# Side-chain changes in an antibody against Veg

We begin with an antibody Fv that sits against a largely helical surface of Veg, a protein from Bacillota. Every structure and binding effect we look at is predicted by computation, and none is measured in a laboratory.

Here is the target: MLAATNALLQIRRSLETHVGQQIRLRAHRGRRKTLEKVGVLENTYPSIFVVRIDEPNYNQRLSFSYADVLTETVELTLMQKARESKTKNLA

And here is the starting design: VH: QVQLVQSGAEVKKPGSSVKVSCKASGGTFRNSTTSWVRQAPGQGLEYLGYIMSILSISNYNEKFKGRVTITADKSTSTAYMELSSLRSEDTAVYYCARTDFPLDEGEEDEYVWGQGTMVTVSS VL: DVVMTQSPLSLPVTLGQPASISCRSSQSLLADDGNNYLNWFQQRPGQSPRRLIYKASNRASGVPDRFSGSGSGTDFTLKISRVEAEDVGVYYCMQTFSALHTFGQGTKLEIK

A model of the two together, with the target as the first chain:
Amino acid sequence: MLAATNALLQIRRSLETHVGQQIRLRAHRGRRKTLEKVGVLENTYPSIFVVRIDEPNYNQRLSFSYADVLTETVELTLMQKARESKTKNLA
Amino acid sequence: QVQLVQSGAEVKKPGSSVKVSCKASGGTFRNSTTSWVRQAPGQGLEYLGYIMSILSISNYNEKFKGRVTITADKSTSTAYMELSSLRSEDTAVYYCARTDFPLDEGEEDEYVWGQGTMVTVSS
Amino acid sequence: DVVMTQSPLSLPVTLGQPASISCRSSQSLLADDGNNYLNWFQQRPGQSPRRLIYKASNRASGVPDRFSGSGSGTDFTLKISRVEAEDVGVYYCMQTFSALHTFGQGTKLEIK
Repeated sequence: MLAATNALLQIRRSLETHVGQQIRLRAHRGRRKTLEKVGVLENTYPSIFVVRIDEPNYNQRLSFSYADVLTETVELTLMQKARESKTKNLA
Repeated sequence: QVQLVQSGAEVKKPGSSVKVSCKASGGTFRNSTTSWVRQAPGQGLEYLGYIMSILSISNYNEKFKGRVTITADKSTSTAYMELSSLRSEDTAVYYCARTDFPLDEGEEDEYVWGQGTMVTVSS
Repeated sequence: DVVMTQSPLSLPVTLGQPASISCRSSQSLLADDGNNYLNWFQQRPGQSPRRLIYKASNRASGVPDRFSGSGSGTDFTLKISRVEAEDVGVYYCMQTFSALHTFGQGTKLEIK
């Protein structure tokens, strides 16, 4: 249950400092399926983080655990900062 | 056990940049963080920032934001710290330190230091 | 930033006597896993730091048992039960609770 707790804490703390930034995610779904999306790291919570994917005509939110990062079930790549405004589009 | 070997001492002029390397040997653990810490002569330890290998994310002490860049090359197990717009107060020994996080609860995480790299900034 | 404050900053000690160094943090270092992410490092003159204590109270491998750490939350203590000549150096506490680690100012231990 508590295996790799220090590693999960470090992943969480690192992601917290990049909330609001654009990321590319690559999720591995077994049997060689790969989902690749570009989105914004919307928020971090104690056990999970949320990525907002902006598609034409809708927004989608995906959540992942920090263990998903540790096991490379999801891979994240920081991209250039999302264009900022005084009022965020989703707010 | 992991050993960290840093590049050699450098003498730099004000306004230039320095790039210090830190090569890990004896292991490559993808769940690792490479930190950079400096120590001016006669002074305490000052944290510059880190890169976390699995996320390829770097974070910096705000004091150095805009002047420090921390990167890593996984294929050579080498991390780099580049400090730009050097001033005389940047004269210090620069250390890398690596933390490898075990997957099992209760195992000691590693916190291993390089030998240090003296950077002297003088006219 | 998590501010780490050590006391004393200078610690002259008679050989064979105990020594105690205090470290306070500006916020709790107690994580959800029940561990306090506080480390103690020793830096002998001219050397790289080495870790003495991790997670507030665990001795790192190869560290003599005269070194012990205690404390929780915001207040932590490093103790040396009987100071030896080889213990001369500067001692730092450091938190690894946050992503950006921070050090105390250091405590210089000297033999009187």

Numbering runs sequentially along each chain. Antibody residues are marked heavy or light, and all others belong to the target.

Both chains meet the target's helix from T5 to H18. Heavy CDR-H2 also lays hydrophobic side chains against I11, L15, V69, L70 and L76, while heavy CDR-H3 covers N6, A7 and Q10. The light chain takes L9, R12 and R13. We compare each design with the best design so far, initially this one.

## Light T96S

With light T96S, in CDR-L3, predicted binding is about the same. The threonine hydrogen-bonds to Q10 through its backbone, whereas serine, one methyl group smaller, only grazes that residue. Heavy N59 also loses its hydrogen bond to H18. Neither bond seems decisive here, and we keep the threonine.

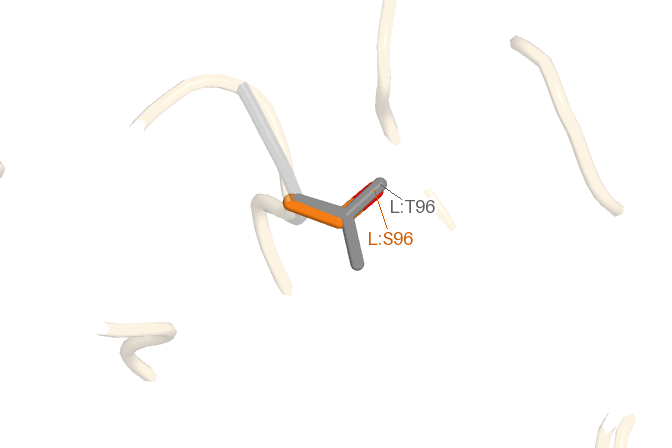
Light T96S, with the old binder laid onto the new pose, shows the old side chain in gray and the new in orange; target residues, blue in close-ups, are too distant to be drawn here. The close-ups each come from a single predicted structure, whose polar contacts are dashed; the text counts only contacts that most of the models share.

## Light F97Y

Next door, light F97Y leaves predicted binding essentially unchanged. Both aromatic residues lie against R13 and hydrogen-bond to it through the backbone. The added hydroxyl finds no new partner, and heavy R30 stops packing against E72. Phenylalanine stays.

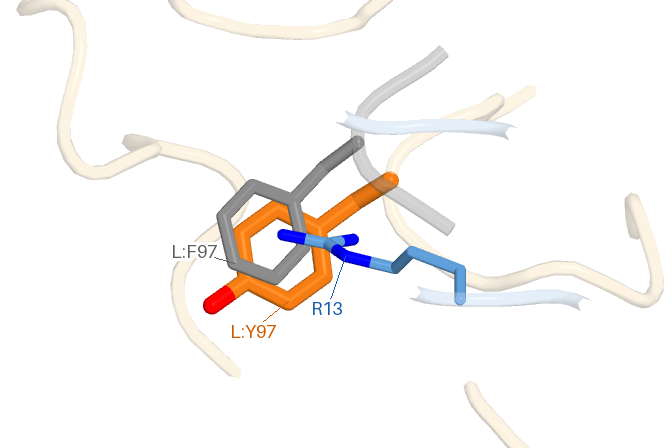
Light F97Y is shown with target R13.

## Light D32Y

The design with light D32Y, in CDR-L1, is expected to be a weaker binder. Aspartate forms a salt bridge with R12, which a bulky, neutral tyrosine cannot do. Losing that charge pair is a plausible cause, although the new pose is too uncertain to interpret. We keep the aspartate.

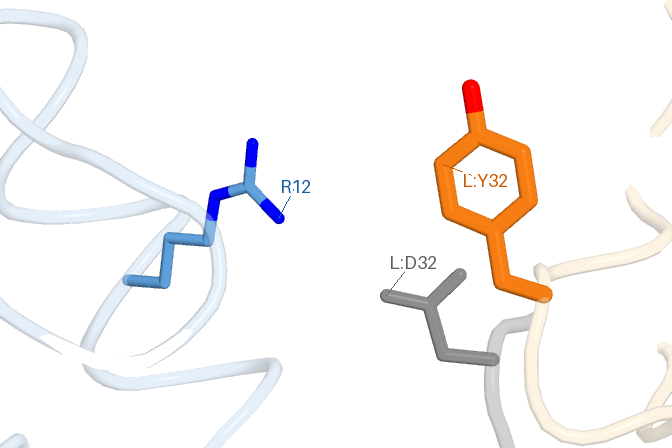
Light D32Y is shown with target R12.

## Heavy M52L

Now we move to CDR-H2, where heavy M52L improves predicted binding. Methionine rests on both Q10 and I11, while leucine settles on I11 and the pose shifts. Heavy F101 now reaches L70, and light K55 hydrogen-bonds to T5. In exchange, heavy R30 loses its packing with E72, heavy L55 its packing with I11, and heavy N59 its bond to H18.

The shorter, less flexible leucine may fit hydrophobic I11 better, though the gain could also come from the wider rearrangement. This becomes the best design so far.

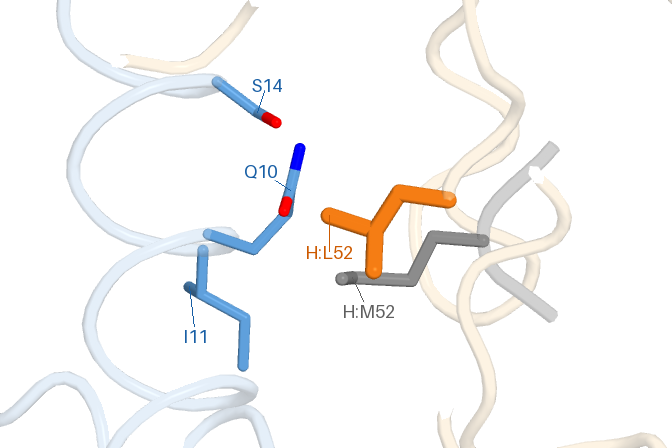
Heavy M52L is shown with target Q10, I11 and S14.

## Heavy Y50F

Predicted binding is greatly reduced by heavy Y50F, in the same loop. Tyrosine packs against Q10 and hydrogen-bonds to S14. Without the hydroxyl, the ring merely brushes S14. The pose shifts: heavy F101 trades L70 for N6, heavy I57 leaves S14, and light K55 loses its bond to T5. The hydroxyl appears to help hold the antibody in place on the helix, and tyrosine stays.

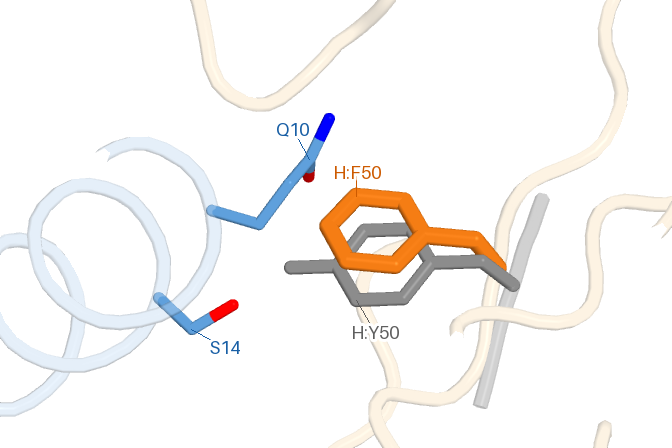
Heavy Y50F is shown with target Q10 and S14.

## Heavy Y50E

At the same position, heavy Y50E is expected to give a much weaker binder. Glutamate is polar, but it makes no lasting contact to replace those with Q10 and S14. In the shifted pose, heavy N59 bonds to S14 and H18 and heavy R30 meets E72, while heavy F101 loses L70 and light K55 loses T5.

Taken together, the two changes suggest that this site needs both the ring and the hydroxyl it presents. Again we keep tyrosine.

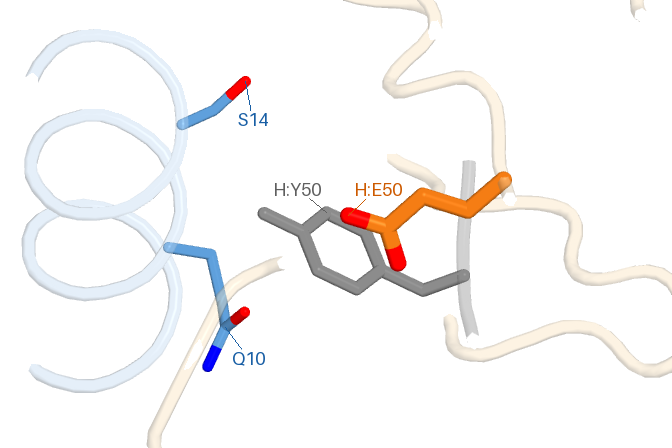
Heavy Y50E is shown with target Q10 and S14.

## Light A99V

Back in CDR-L3, light A99V reduces predicted binding. Alanine sits against R13 and makes a backbone hydrogen bond to Q10, and valine retains only the R13 contact. As the pose shifts, heavy R30 gains a bond to the L70 backbone, but heavy D109 loses its bond to N6, light K55 its bond to T5, and heavy F101 its packing with L70. The branched side chain may be too bulky here. Alanine remains.

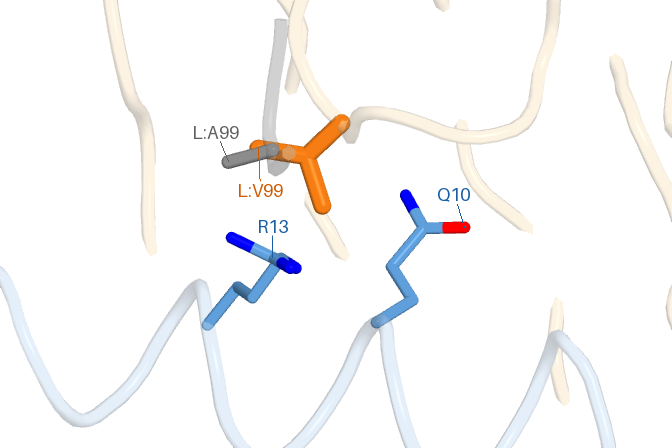
Light A99V is shown with target Q10 and R13.

## Light L30V

With light L30V, in CDR-L1, the antibody is expected to be a stronger binder. Neither leucine nor valine holds a consistent contact with the target. Elsewhere, heavy R30 gains packing with E72 and light A99 loses packing with R13. These contacts do not explain the gain, though an indirect effect on loop shape is possible. We carry light L30V forward alongside heavy M52L.

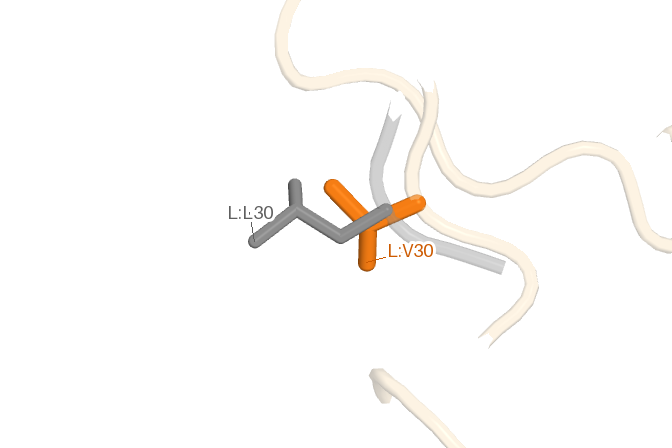
Light L30V is shown with no target residue near enough to draw.

## Light A99T

Light A99T sharply reduces predicted binding. In the best design so far, alanine only skims R13 and T17. Threonine packs against R13, and light D33 picks up T5, but light Y37 loses L9 and light K55 loses its bond to T5.

Notice that threonine and valine both branch close to the backbone. One is polar and the other is not, so size or shape is the likelier shared problem. We stay with alanine.

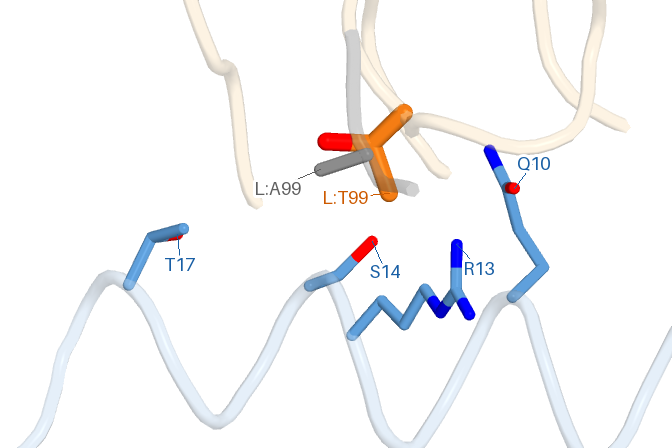
Light A99T is shown with target Q10, R13, S14 and T17.

## Heavy E105P

In CDR-H3, heavy E105P makes little difference to predicted binding. Glutamate lies against M1 at the target's N-terminus, while proline has only glancing contact with M1 and L2. Heavy R30 gains a bond to the L70 backbone, and light A99 regains R13. The terminal contact may be minor or offset by these gains. The change is not kept.

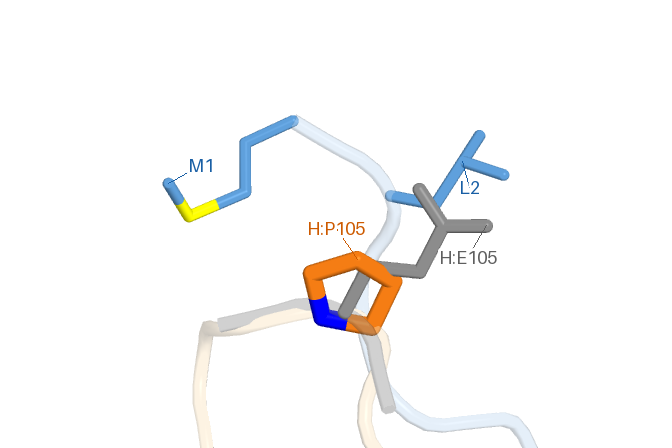
Heavy E105P is shown with target M1 and L2.

## Light F97L

Predicted binding is reduced with light F97L. Leucine preserves the backbone hydrogen bond to R13 but loses the ring's packing against it. At T5, light D33 gains a contact and light K55 loses its bond. Since tyrosine is tolerated here, a flat aromatic face seems to suit the arginine better than an aliphatic group does. We retain phenylalanine.

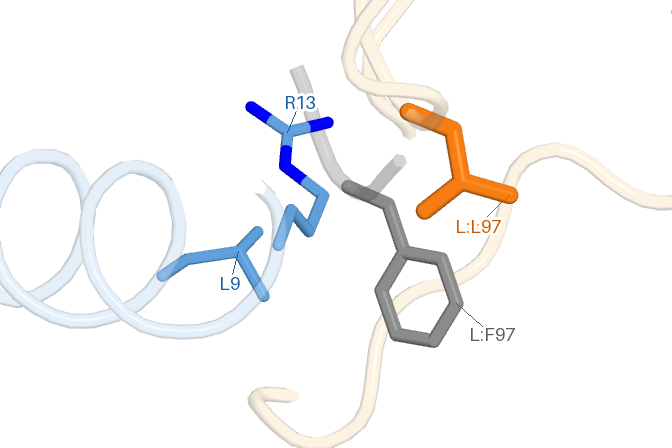
Light F97L is shown with target L9 and R13.

## Heavy L52F

The design with heavy L52F is expected to be a far weaker binder. In the best design so far, leucine nestles against Q10 and I11. With phenylalanine, no reliable pose emerges, so we cannot compare contacts. A large, rigid ring may overfill a space that accepts methionine and favors leucine. Leucine stays.

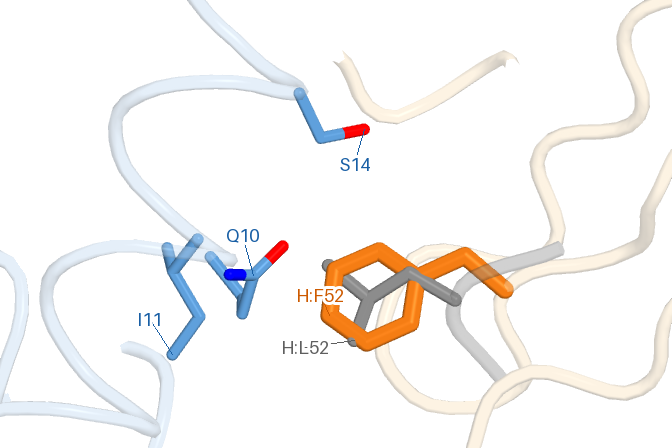
Heavy L52F is shown with target Q10, I11 and S14.

## Heavy G106E

Predicted binding holds about level with heavy G106E, in CDR-H3. Neither residue engages the target in a sustained way, so the added size and charge apparently have little to act on. We keep glycine.

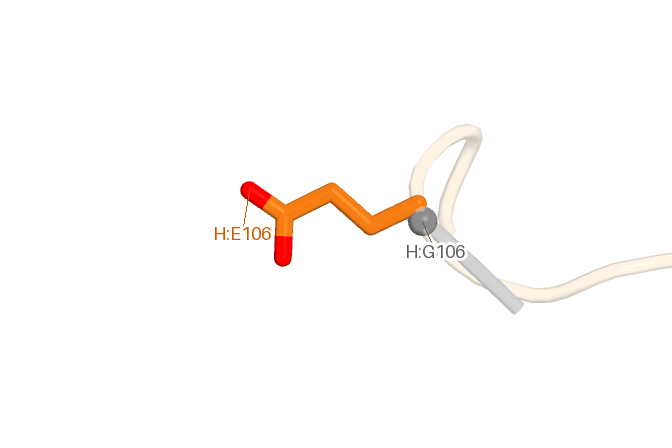
Heavy G106E is shown with no target residue near enough to draw.

## Light K55T

Light K55T, in CDR-L2, leaves predicted binding much as it is. Lysine hydrogen-bonds to T5, whereas the shorter threonine just grazes L2. Light D33 gains packing with T5, and heavy R30 loses it with E72.

The T5 bond also disappears in several designs predicted to be weaker, and this result cautions us against blaming it alone. Lysine is retained.

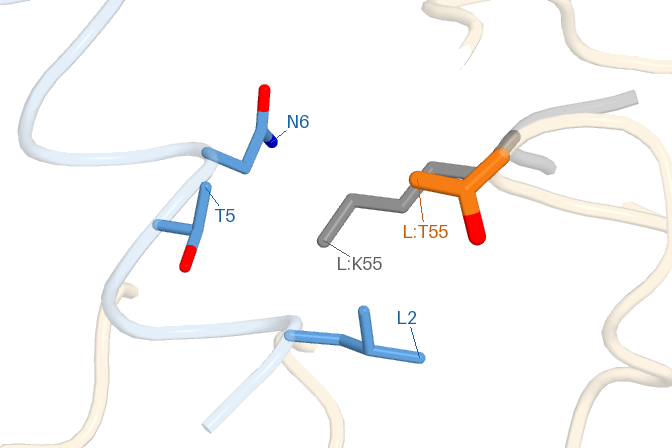
Light K55T is shown with target L2, T5 and N6.

## Heavy T33L

In CDR-H1, heavy T33L is expected to make a stronger binder. Threonine scarcely reaches Q10, but the longer leucine packs against it. Light H101 and the backbone of light T96 also gain hydrogen bonds to Q10, and light A99 settles against R13. Leucine may steady the glutamine so that its polar end can meet the light chain. This change joins the best design so far.

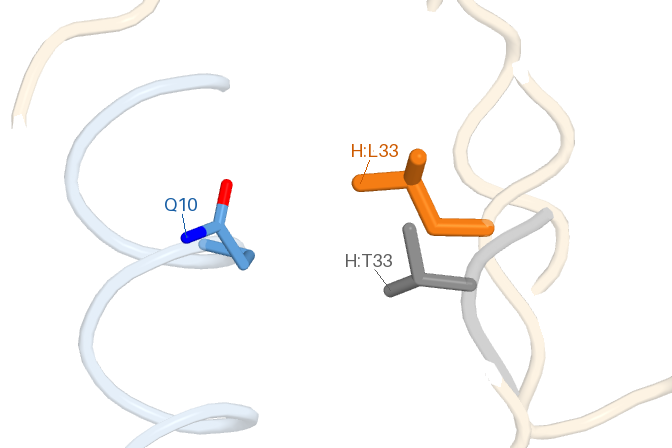
Heavy T33L is shown with target Q10.

## Heavy E105P, with heavy L33 in place

On this background, heavy E105P again leaves predicted binding about unchanged. Glutamate only brushes L2, A3 and A4, and proline only A3. The position seems to contribute little either way, and glutamate stays.

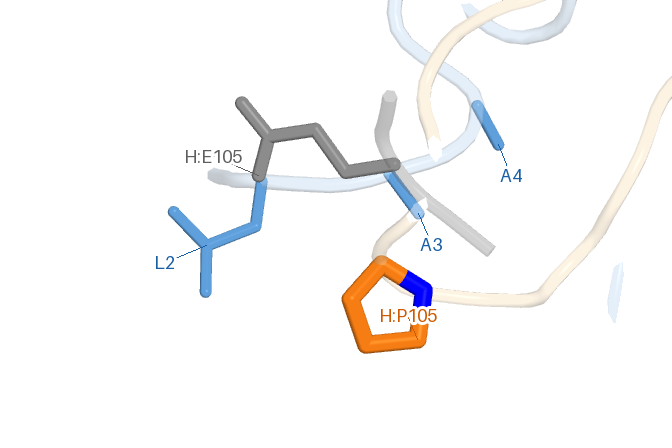
Heavy E105P is shown with target L2, A3 and A4.

## What this target wants from a binder

The best design overall combines heavy M52L, light L30V and heavy T33L. Its interface is confidently modelled, and it is expected to be a much stronger binder than the starting design.

Here is its sequence: VH: QVQLVQSGAEVKKPGSSVKVSCKASGGTFRNSLTSWVRQAPGQGLEYLGYILSILSISNYNEKFKGRVTITADKSTSTAYMELSSLRSEDTAVYYCARTDFPLDEGEEDEYVWGQGTMVTVSS VL: DVVMTQSPLSLPVTLGQPASISCRSSQSLVADDGNNYLNWFQQRPGQSPRRLIYKASNRASGVPDRFSGSGSGTDFTLKISRVEAEDVGVYYCMQTFSALHTFGQGTKLEIK

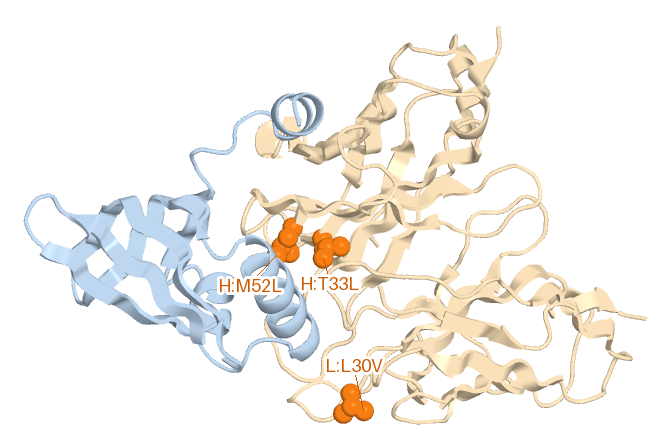
The whole final complex shows the target in pale blue and the binder in pale orange, with side chains that differ from the start as orange spheres.

So, the predictions favor a close fit around the helix from Q10 to S14. That means leucine at heavy 33 against Q10, leucine at heavy 52 against I11, and tyrosine at heavy 50 hydrogen-bonding to S14. They also favor an acidic residue at light 32 for R12, an aromatic ring at light 97 for R13, and a small alanine at light 99. Valine is preferred to leucine at light 30, for reasons the contacts leave open.

Heavy I54, L55, I57 and L103 cover the neighboring hydrophobic surface, and heavy F101 and light Y37 cover the early part of the helix, although no change tests them directly. Heavy 105 and 106 and light 55 and 96 tolerate the changes tried without benefit.

The predictions argue against a bulky ring at heavy 52 or a branched residue at light 99, and against removing the hydroxyl at heavy 50, the charge at light 32 or the ring at light 97.